# Fitting an antibody to the strands and proline-rich loop of a CYTH domain

This site asks a binder to cover greasy patches while satisfying the charged and polar groups scattered among them, across several strands, a proline-rich loop and the flanking helices. The target is a CYTH domain-containing protein from Candidatus Peregrinibacteria, and the binder is an antibody Fv, numbered sequentially along each chain. All the structures and binding effects here come from computation, and none from measurement at the bench.

Target sequence: MQEKEVKFLEINPSDMIEKLEKLGAQKTFEGEIVAAYFDRQRKLAKRGITLRLRKKGEQVELASKERSKNKHVKICEEDEVTVNDFETMKKILEKLDLTQYRKITKHRISYLLDSVHFEIDQIPTLPPFLEIEAPTIALIRNEAQKLGLRMKDAKAWSTQDVIEYYTKK

Starting Fv: VH: EVKLVESGGGLVKPGGSLKLSCAASGFTDDDDWSSWVRQTADKRLEWVASISDFDLKLYSGSVKGRFTISRDIARNILYLQMSSLRSEDTAMYYCARVNFESYALAYWGQGTLVTVSA VL: DVVVTQTPLSLPVSLGDQASISCRSSQSDPGTNLIQLLEWYLQKPGQSPKLLIYKVSNRFSGVPDRFSGSGSGTDFTLKISRVEAEDLGVYYCFQRYFRYSTFGGGTKLEIK

A model of the two together, with the target as the first chain:
């Protein structure tokens, strides 16, 4: 399944929540996201694949994301399963010579409006940002306009890109 | 058992330099944020610097440009390179490490004393 | 600059008393942050600080349930429902922001 995703940096969470709820979006999640990323000496990264073990509240998910060949838009193929235990799954991955190279913690509030997903995220000590994810860029543009956001400010960035932006600033 | 041990403190003259080390052992996750926090004689605590698992480095305004935080992941050692030291840098220097779930300073060493005096 | 003020500076108690410590920030954060990174630490004489409460109200593992945190915005409170001898020491709140993180000045909890 392919999804288009953009990020808007330095949003006001209370304002964004109010606007989303006024639009009729439904809150689907609020809590901690802890994501650990695994690779074997960058072999998956060279193929454009990201392997992530993520704890989302009490739920643990194992996912692979593969970026498409189109580098002008962030498009990802994602395969995801739930697993029962984070530490046990981590040990299984390590026995397969996959080592954790990154861990990211963030707080997330999720909203859904029709087919459009909104994620209000904050990595501790960094400013909060909004992710909009939808099947098409046109859907993203329409919802961004309703929220008072300008598409010229949209970033086709990974979470790592967000972190690096603030590290250099 | 989880343990953090600071070293490298001592007496140094104003304008001098000193490098602190913090050896970590017993951690099951070695990629969490690590921090230096200092305590002055009046018992006030001050956050000094932090480094993340992806090498994001943050500094308090009082030390920015003079101190450098770094780490050796393979040895599990955190460093603080201090230069252009001032008398107000005199303090007990703690290393501290974030707990994964709380994202708070759950693990602390015993500290190393830095005295900046003519 | 953000100023974090703890009151009282000294809190004399009898064992078994309830104690209440206040932490107030000069910078309000209503709606500019999704999470409130407000923590409480206890430092006993001759020891390093120990984490008690994180994210305003969550007790860290091993912290007795007589400790509770509350608050929002600029005003936060740590309560101890029944003070025990092991609770004596200096309490610090710690508030983190994007550009600056600040400890409060400390509150010494001591026997009357």
């Amino acid at each position: 399944m392919q999804e288009k995703e953009v990020k808007f940096l330095e949003i006001n969470p209370s304002d964004m929540i109010e606007k989303l709820e006024k639009l009729g979006a439904q809150k689907t999640f609020e809590g901690e996201i802890v994501a650990a990323y695994f690779d074997r000496q960058r072999k998956l990264a060279k193929r454009g694949i990201t392997l992530r073990l993520r704890k989302k509240g009490e739920q643990v998910e194992l996912a692979s994301k593969e970026r498409s060949k189109n580098k002008h838009v962030k498009i990802c193929e994602e395969d995801e399963v739930t697993v029962n235990d984070f530490e046990t799954m981590k040990k299984i991955l390590e026995k397969l010579d996959l080592t954790q190279y990154r861990k990211i913690t963030k707080h997330r509030i999720s909203y859904l409006l029709d087919s459009v997903h909104f994620e209000i995220d904050q990595i501790p000590t960094l400013p909060p940002f909004l992710e909009i994810e939808a099947p098409t860029i046109a859907l993203i543009r329409n919802e961004a306009q309703k929220l008072g956001l300008r598409m010229k400010d949209a970033k086709a960035w990974s979470t790592q890109d967000v972190i690096e932006y603030y590290t250099k600033k | 058992e989880v343990k953090l041990v600071e070293s490298g403190g001592g007496l140094v003259k104003p304008g001098g330099s000193l490098k602190l080390s913090c050896a970590a052992s017993g951690f099951t996750d070695d990629d969490d944020w690590s921090s230096w926090v200092r305590q002055t004689a009046d018992k006030r605590l001050e956050w000094v610097a932090s480094i993340s698992d992806f090498d994001l480095k943050l500094y308090s305004g009082s030390v920015k440009g003079r101190f450098t935080i770094s780490r050796d992941i393979a040895r599990n050692i955190l460093y603080l390179q201090m230069s252009s030291l001032r008398s107000e840098d005199t303090a007990m220097y703690y290393c501290a490490r974030v707990n994964f779930e709380s994202y708070a300073l759950a693990y602390w060493g015993q500290g190393t004393l830095v005295t900046v005096s003519a | 600059d953000v100023v974090v003020t703890q009151t009282p500076l000294s809190l004399p108690v009898s064992l078994g008393d309830q104690a209440s410590i206040s932490c107030r920030s000069s910078q309000s954060d209503p709606g500019t942050n999704l999470i409130q990174l407000l923590e409480w630490y206890l430092q006993k004489p001759g020891q390093s600080p120990k984490l008690l409460i994180y994210k305003v109200s969550n007790r860290f593992s091993g912290v007795p349930d007589r400790f509770s945190g509350s608050g929002s915005g600029t005003d936060f409170t740590l309560k101890i429902s029944r003070v025990e001898a092991e609770d004596l020491g200096v309490y610090y709140c710690f508030q983190r922001y994007f550009r600056y993180s600040t400890f409060g000045g400390g509150t010494k909890l001591e026997i009357k």

In the starting model, the heavy chain reaches the target around Arg102, Lys103 and the helix carrying Ile163, while the light chain's CDR-L1 lies across the strands near Gln122. Each trial modifies the baseline, the best design up to that point.

## CDR-H2 and the surface around target Thr125

The first trial is heavy-chain Ser52→Asp, at a serine with no steady contact with the target. The variant's predicted affinity rises above the starting design's, and it becomes the baseline. Asp52 packs against target Thr125 and hydrogen-bonds to it, plausibly because the carboxylate reaches a partner the serine could not. Heavy-chain Asp31 also gains a salt bridge to target Lys103, and heavy-chain Trp33 settles on target Pro124, although light-chain Lys55 loses its salt bridge to target Glu32.

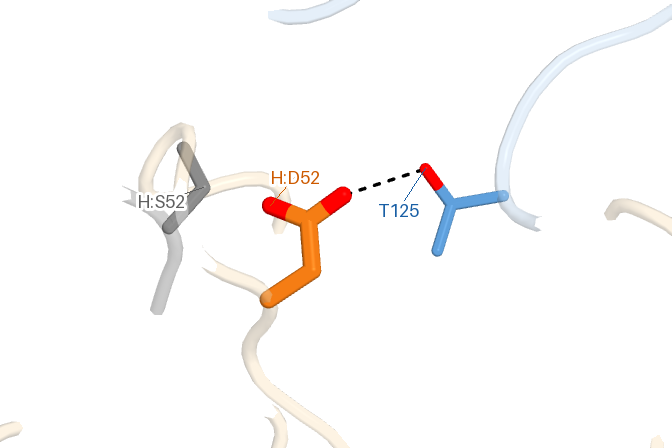
Heavy-chain Ser52→Asp beside target Thr125, with the old side chain in gray, the new one in orange and the target in blue. Each close-up shows one of several predicted models, with close polar atoms joined by dashes; the text counts only contacts that most of the models share.

Next comes heavy-chain Phe54→Asp + light-chain Thr32→Gln. The phenylalanine rests on target Arg102, Ile104, Ile123 and Ile163, while the threonine only grazes target Ile11, Asn12, Pro13 and Pro128. Carrying both mutations, the binder is predicted to interact far more weakly than the baseline. The complex cannot be placed reliably, so there are no new contacts to read. I suspect the cost of putting a charge against three isoleucines, but the glutamine may contribute.

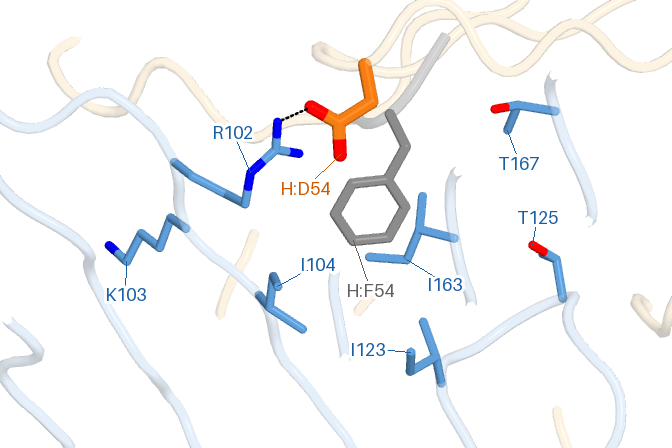
Heavy-chain Phe54→Asp, with target residues including Arg102, Ile104, Ile123 and Ile163.

Heavy-chain Leu56→Tyr replaces a side chain that lies against target Thr125 and Thr167. The prediction is that it weakens binding greatly. The tyrosine keeps Thr167 but trades Thr125 for target Leu126, and the recently gained heavy-chain Asp31 and Trp33 contacts disappear. Heavy-chain Phe100 picks up packing elsewhere, which suggests that the larger ring shifts how the heavy chain sits.

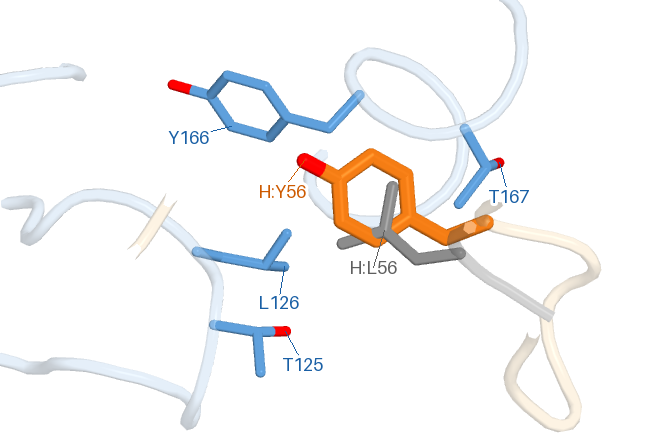
Heavy-chain Leu56→Tyr, with target Thr125, Leu126, Tyr166 and Thr167.

Heavy-chain Asp52→Tyr + Tyr103→Ser alters two hydrogen-bonding residues. Asp52 bonds to target Thr125, and Tyr103, in CDR-H3, bonds to target Glu32 while packing on target Thr105 and Pro124. The computed verdict is a large loss. Tyr52 only brushes Thr125, Ser103 scarcely reaches Pro124, and both hydrogen bonds are gone. Either loss could be costly, and this pair cannot separate them.

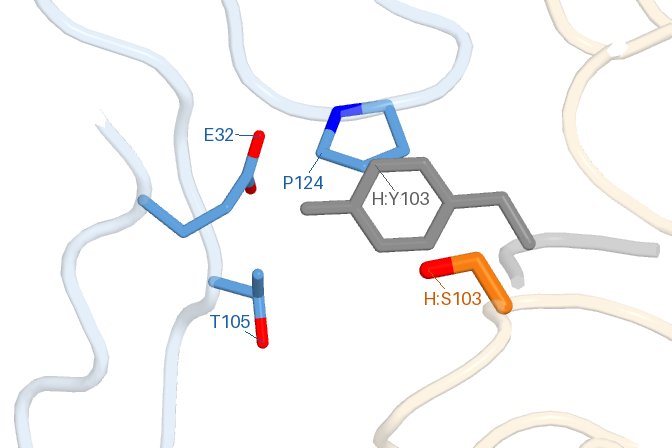
Heavy-chain Tyr103→Ser, with target Glu32, Thr105 and Pro124.

## CDR-L1 across the strands

Light-chain Thr32→Ile + Leu34→Ile changes one peripheral residue and one closely packed one. Thr32 skims the target near Asn12 and Pro13. Leu34 nestles among target Pro13, His107, Ile109, Ile120, Asp121 and Gln122, with its backbone hydrogen-bonded to Gln122. Bearing these substitutions, the binder is expected to bind with about the same strength, and the baseline stands. Ile34 keeps all of the leucine's partners and Ile32 stays marginal, so the pocket seems to accept either aliphatic isomer.

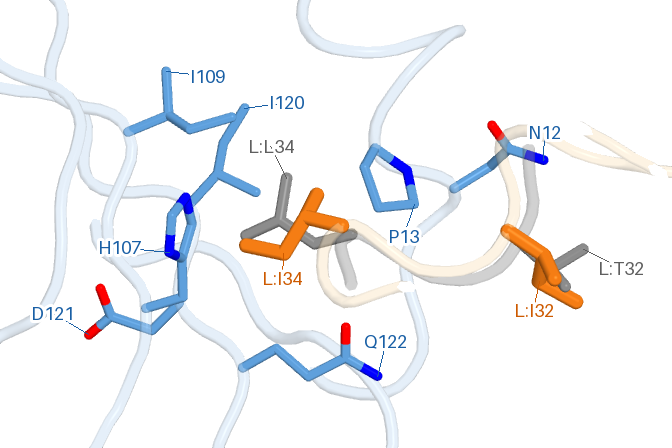
Light-chain Thr32→Ile + Leu34→Ile, with target residues including Pro13, His107, Ile109, Ile120 and Gln122.

Light-chain Thr32→Ser + Ile35→Leu pairs that same peripheral threonine with an isoleucine that packs on target His107, Gln122 and Pro124 and makes another backbone bond to Gln122. Predicted affinity climbs above the baseline, and both mutations carry forward. The new residues keep their predecessors' contacts, so the differences lie elsewhere. Light-chain Gly31 gains backbone hydrogen bonding to target Ser14, and the light-chain Lys55 salt bridge to target Glu32 returns, while light-chain Phe98 leaves target Tyr166. Shedding two β-branched side chains may let the loop settle better, though neither mutation can claim the gain alone.

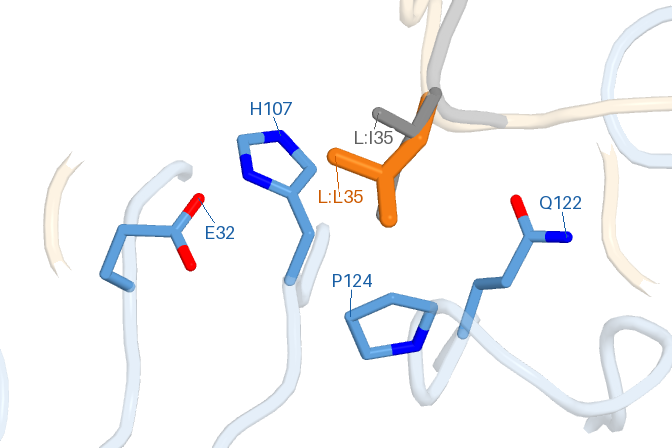
Light-chain Ile35→Leu, with target Glu32, His107, Gln122 and Pro124.

In light-chain Pro30→Phe + Ser32→Gly, the proline has no lasting target contact, and the serine lightly touches the target around Asn12 and Pro13. With this pair, the modelled interaction is weaker than the baseline's. Phe30 finds no partner, Gly32 stays peripheral, and light-chain Asp29 loses a hydrogen bond to target Asn12. Removing a proline and adding a glycine both free the backbone, so the loop may hold its binding shape less well.

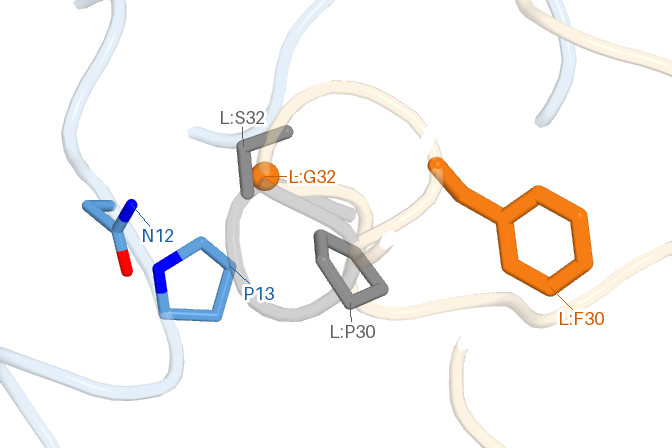
Light-chain Pro30→Phe + Ser32→Gly, with target Asn12 and Pro13.

## CDR-H3, CDR-H2 and CDR-L3 around the proline-rich loop

Heavy-chain Tyr103→Phe removes only the hydroxyl from a residue that bonds to target Glu32 and packs on Glu32, Thr105 and Pro124. My reading of the prediction is that it weakens binding. The ring still covers Thr105 and Pro124, but all contact with Glu32 is lost. This single mutation argues that the hydroxyl's bond to the carboxylate is worth keeping.

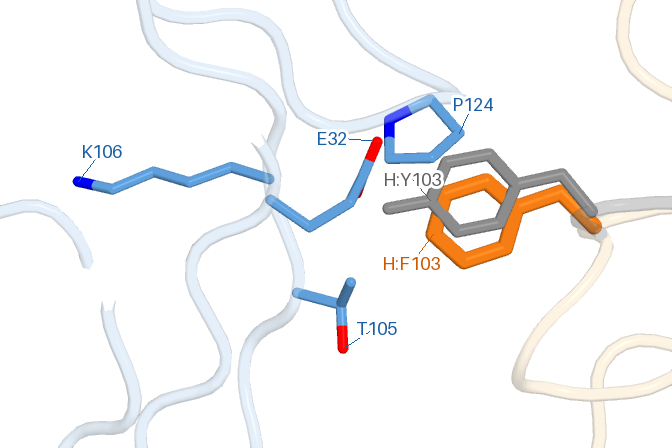
Heavy-chain Tyr103→Phe, with target Glu32, Thr105, Lys106 and Pro124.

Heavy-chain Asp53→Asn + Phe54→Gln changes an aspartate that just brushes target Lys103 and the ring that covers target Arg102, Ile104 and Ile163. In the model, this is a heavy loss. Asn53 has no steady partner, and Gln54 hydrogen-bonds to Arg102 but abandons both isoleucines. Heavy-chain Asp52 also lets go of target Thr125. As in the Phe54→Asp pair, a polar residue is probably a poor substitute on this hydrophobic patch.

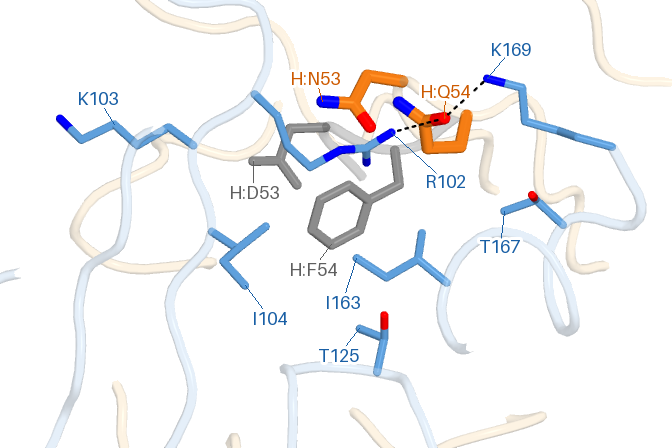
Heavy-chain Asp53→Asn + Phe54→Gln, with target residues including Arg102, Lys103, Ile104 and Ile163.

Heavy-chain Leu56→Ile + light-chain Phe98→Thr acts on both chains. The leucine contacts target Thr125 and Thr167, and the phenylalanine, in CDR-L3, lies along target Thr125, Leu126 and Pro127. With these substitutions, the binder is predicted to bind less strongly. Thr98 no longer reaches Pro127, and Ile56 swaps Thr125 for Leu126, just as tyrosine did. Position 56 may need leucine's particular shape, but the missing aromatic ring could equally explain the drop.

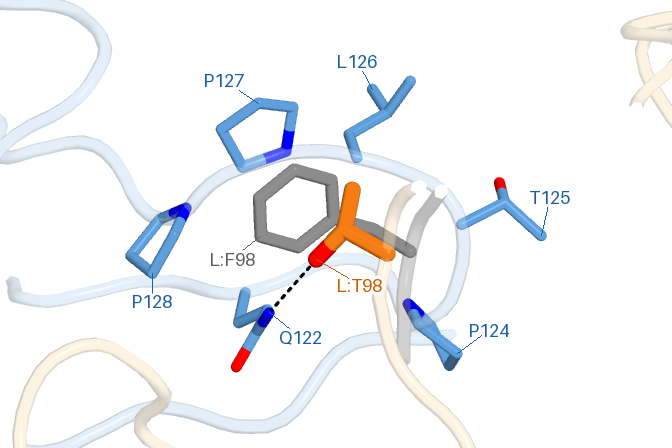
Light-chain Phe98→Thr, with target residues including Thr125, Leu126, Pro127 and Pro128.

Heavy-chain Asp52→Thr + light-chain Arg99→Val replaces the aspartate bonded to target Thr125 and an arginine with no steady target contact. The variant's computed affinity sinks far below the baseline. Both new side chains merely graze Thr125, the hydrogen bond is lost, and heavy-chain Leu56 slips off that residue too. Threonine seems no better able than serine to stand in for the carboxylate, though the arginine's removal may also matter.

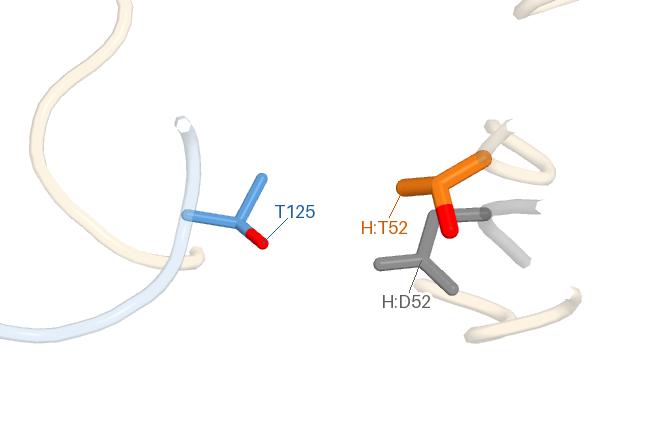
Heavy-chain Asp52→Thr beside target Thr125.

## CDR-H2 and CDR-L1 on either side of the site

Heavy-chain Asp52→Asn + light-chain Leu34→Gly changes the partner of target Thr125 and the leucine seated among target Pro13, His107, Ile109 and Ile120. Carrying this pair, the binder is expected to interact far more weakly than the baseline. No dependable binding pose emerges. Glycine would leave the pocket empty, which is a likely cause, so the result says little about asparagine at position 52.

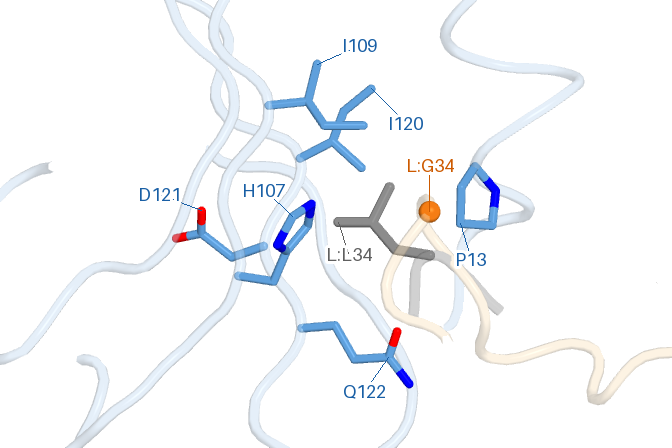
Light-chain Leu34→Gly, with target residues including Pro13, His107, Ile109, Ile120 and Gln122.

In heavy-chain Asp53→Asn + light-chain Asn33→Ser, the aspartate makes only glancing contact with target Lys103, and the asparagine hydrogen-bonds to target Gln122. The model suggests that the pair strengthens binding, and it becomes the baseline. Asn53 now hydrogen-bonds to the backbone of Lys103, and Ser33 keeps the Gln122 bond with a smaller side chain. Either could supply the gain. Asn53 made no such bond alongside heavy-chain Gln54, so it may rely on Phe54 to position the loop.

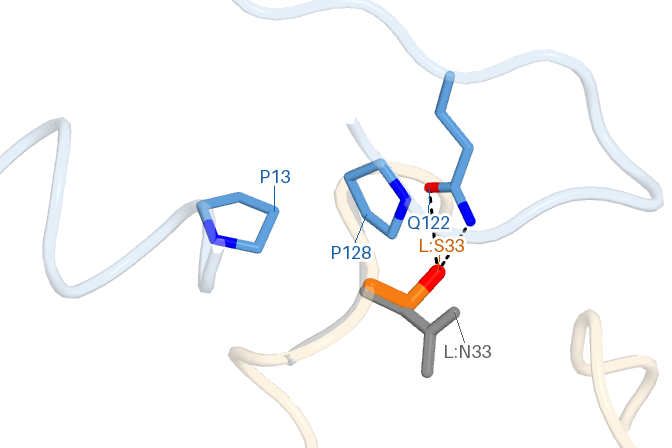
Light-chain Asn33→Ser, with target Pro13, Gln122 and Pro128.

Light-chain Asp29→Glu lengthens a side chain that hydrogen-bonds to target Asn12. The predicted verdict is a loss. Glu29 has no steady contact, and light-chain Phe98 loses its packing on target Pro128. Since the charge is unchanged, the extra methylene probably carries the carboxylate out of bonding position.

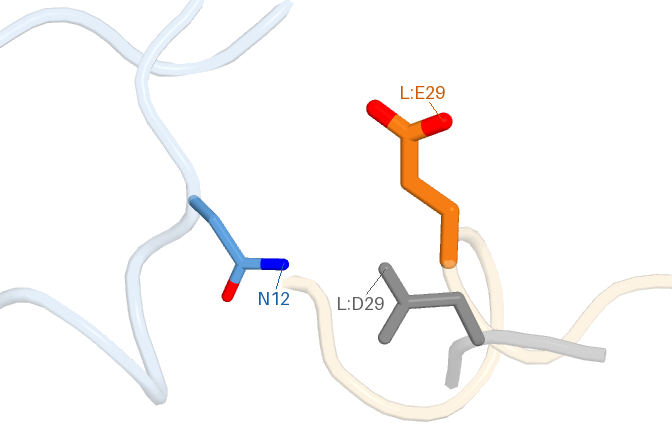
Light-chain Asp29→Glu beside target Asn12.

## The assembled interface

The best design carries heavy-chain Ser52→Asp + Asp53→Asn and light-chain Thr32→Ser + Asn33→Ser + Ile35→Leu. Its interface is modelled with confidence, and it is predicted to bind far better than the starting Fv.

Final Fv: VH: EVKLVESGGGLVKPGGSLKLSCAASGFTDDDDWSSWVRQTADKRLEWVASIDNFDLKLYSGSVKGRFTISRDIARNILYLQMSSLRSEDTAMYYCARVNFESYALAYWGQGTLVTVSA VL: DVVVTQTPLSLPVSLGDQASISCRSSQSDPGSSLLQLLEWYLQKPGQSPKLLIYKVSNRFSGVPDRFSGSGSGTDFTLKISRVEAEDLGVYYCFQRYFRYSTFGGGTKLEIK

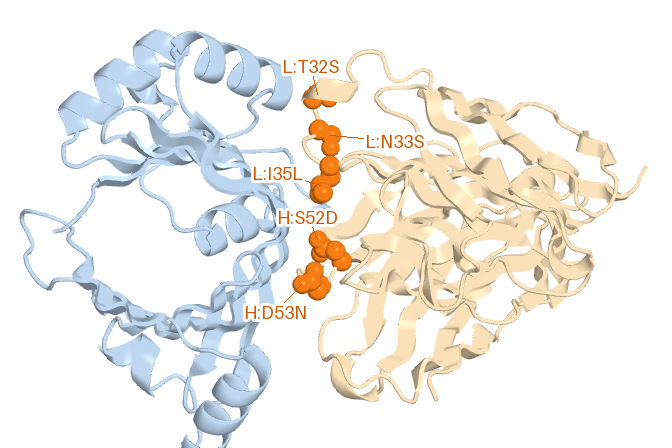
The whole final complex, with the target in pale blue, the binder in pale orange and the side chains that differ from the start as orange spheres.

The predictions favor well-fitted nonpolar side chains on this target's hydrophobic patches. That means heavy-chain Phe54 over target Ile104 and Ile163, heavy-chain Leu56 between target Thr125 and Thr167, and light-chain Phe98 along the proline-rich loop. On the light chain, leucine or isoleucine suits position 34, and Leu35 sits beside it, both with backbone bonds to target Gln122.

Around that packing, they favor polar groups of the right reach. Single mutations give the clearest support to heavy-chain Asp52 for target Thr125, heavy-chain Tyr103 for target Glu32, and light-chain Asp29 for target Asn12. Heavy-chain Asn53 and the light-chain serines at 32 and 33 belong to the favored design, but were only tested in pairs.

On the heavy chain, the models argue against tyrosine at 56, losing the hydroxyl at 103 and, from paired mutations only, polar residues at 54 or replacing Asp52. On the light chain, they disfavor a longer acid at 29 and, again from pairs, emptying the pocket at 34 or loosening the CDR-L1 backbone.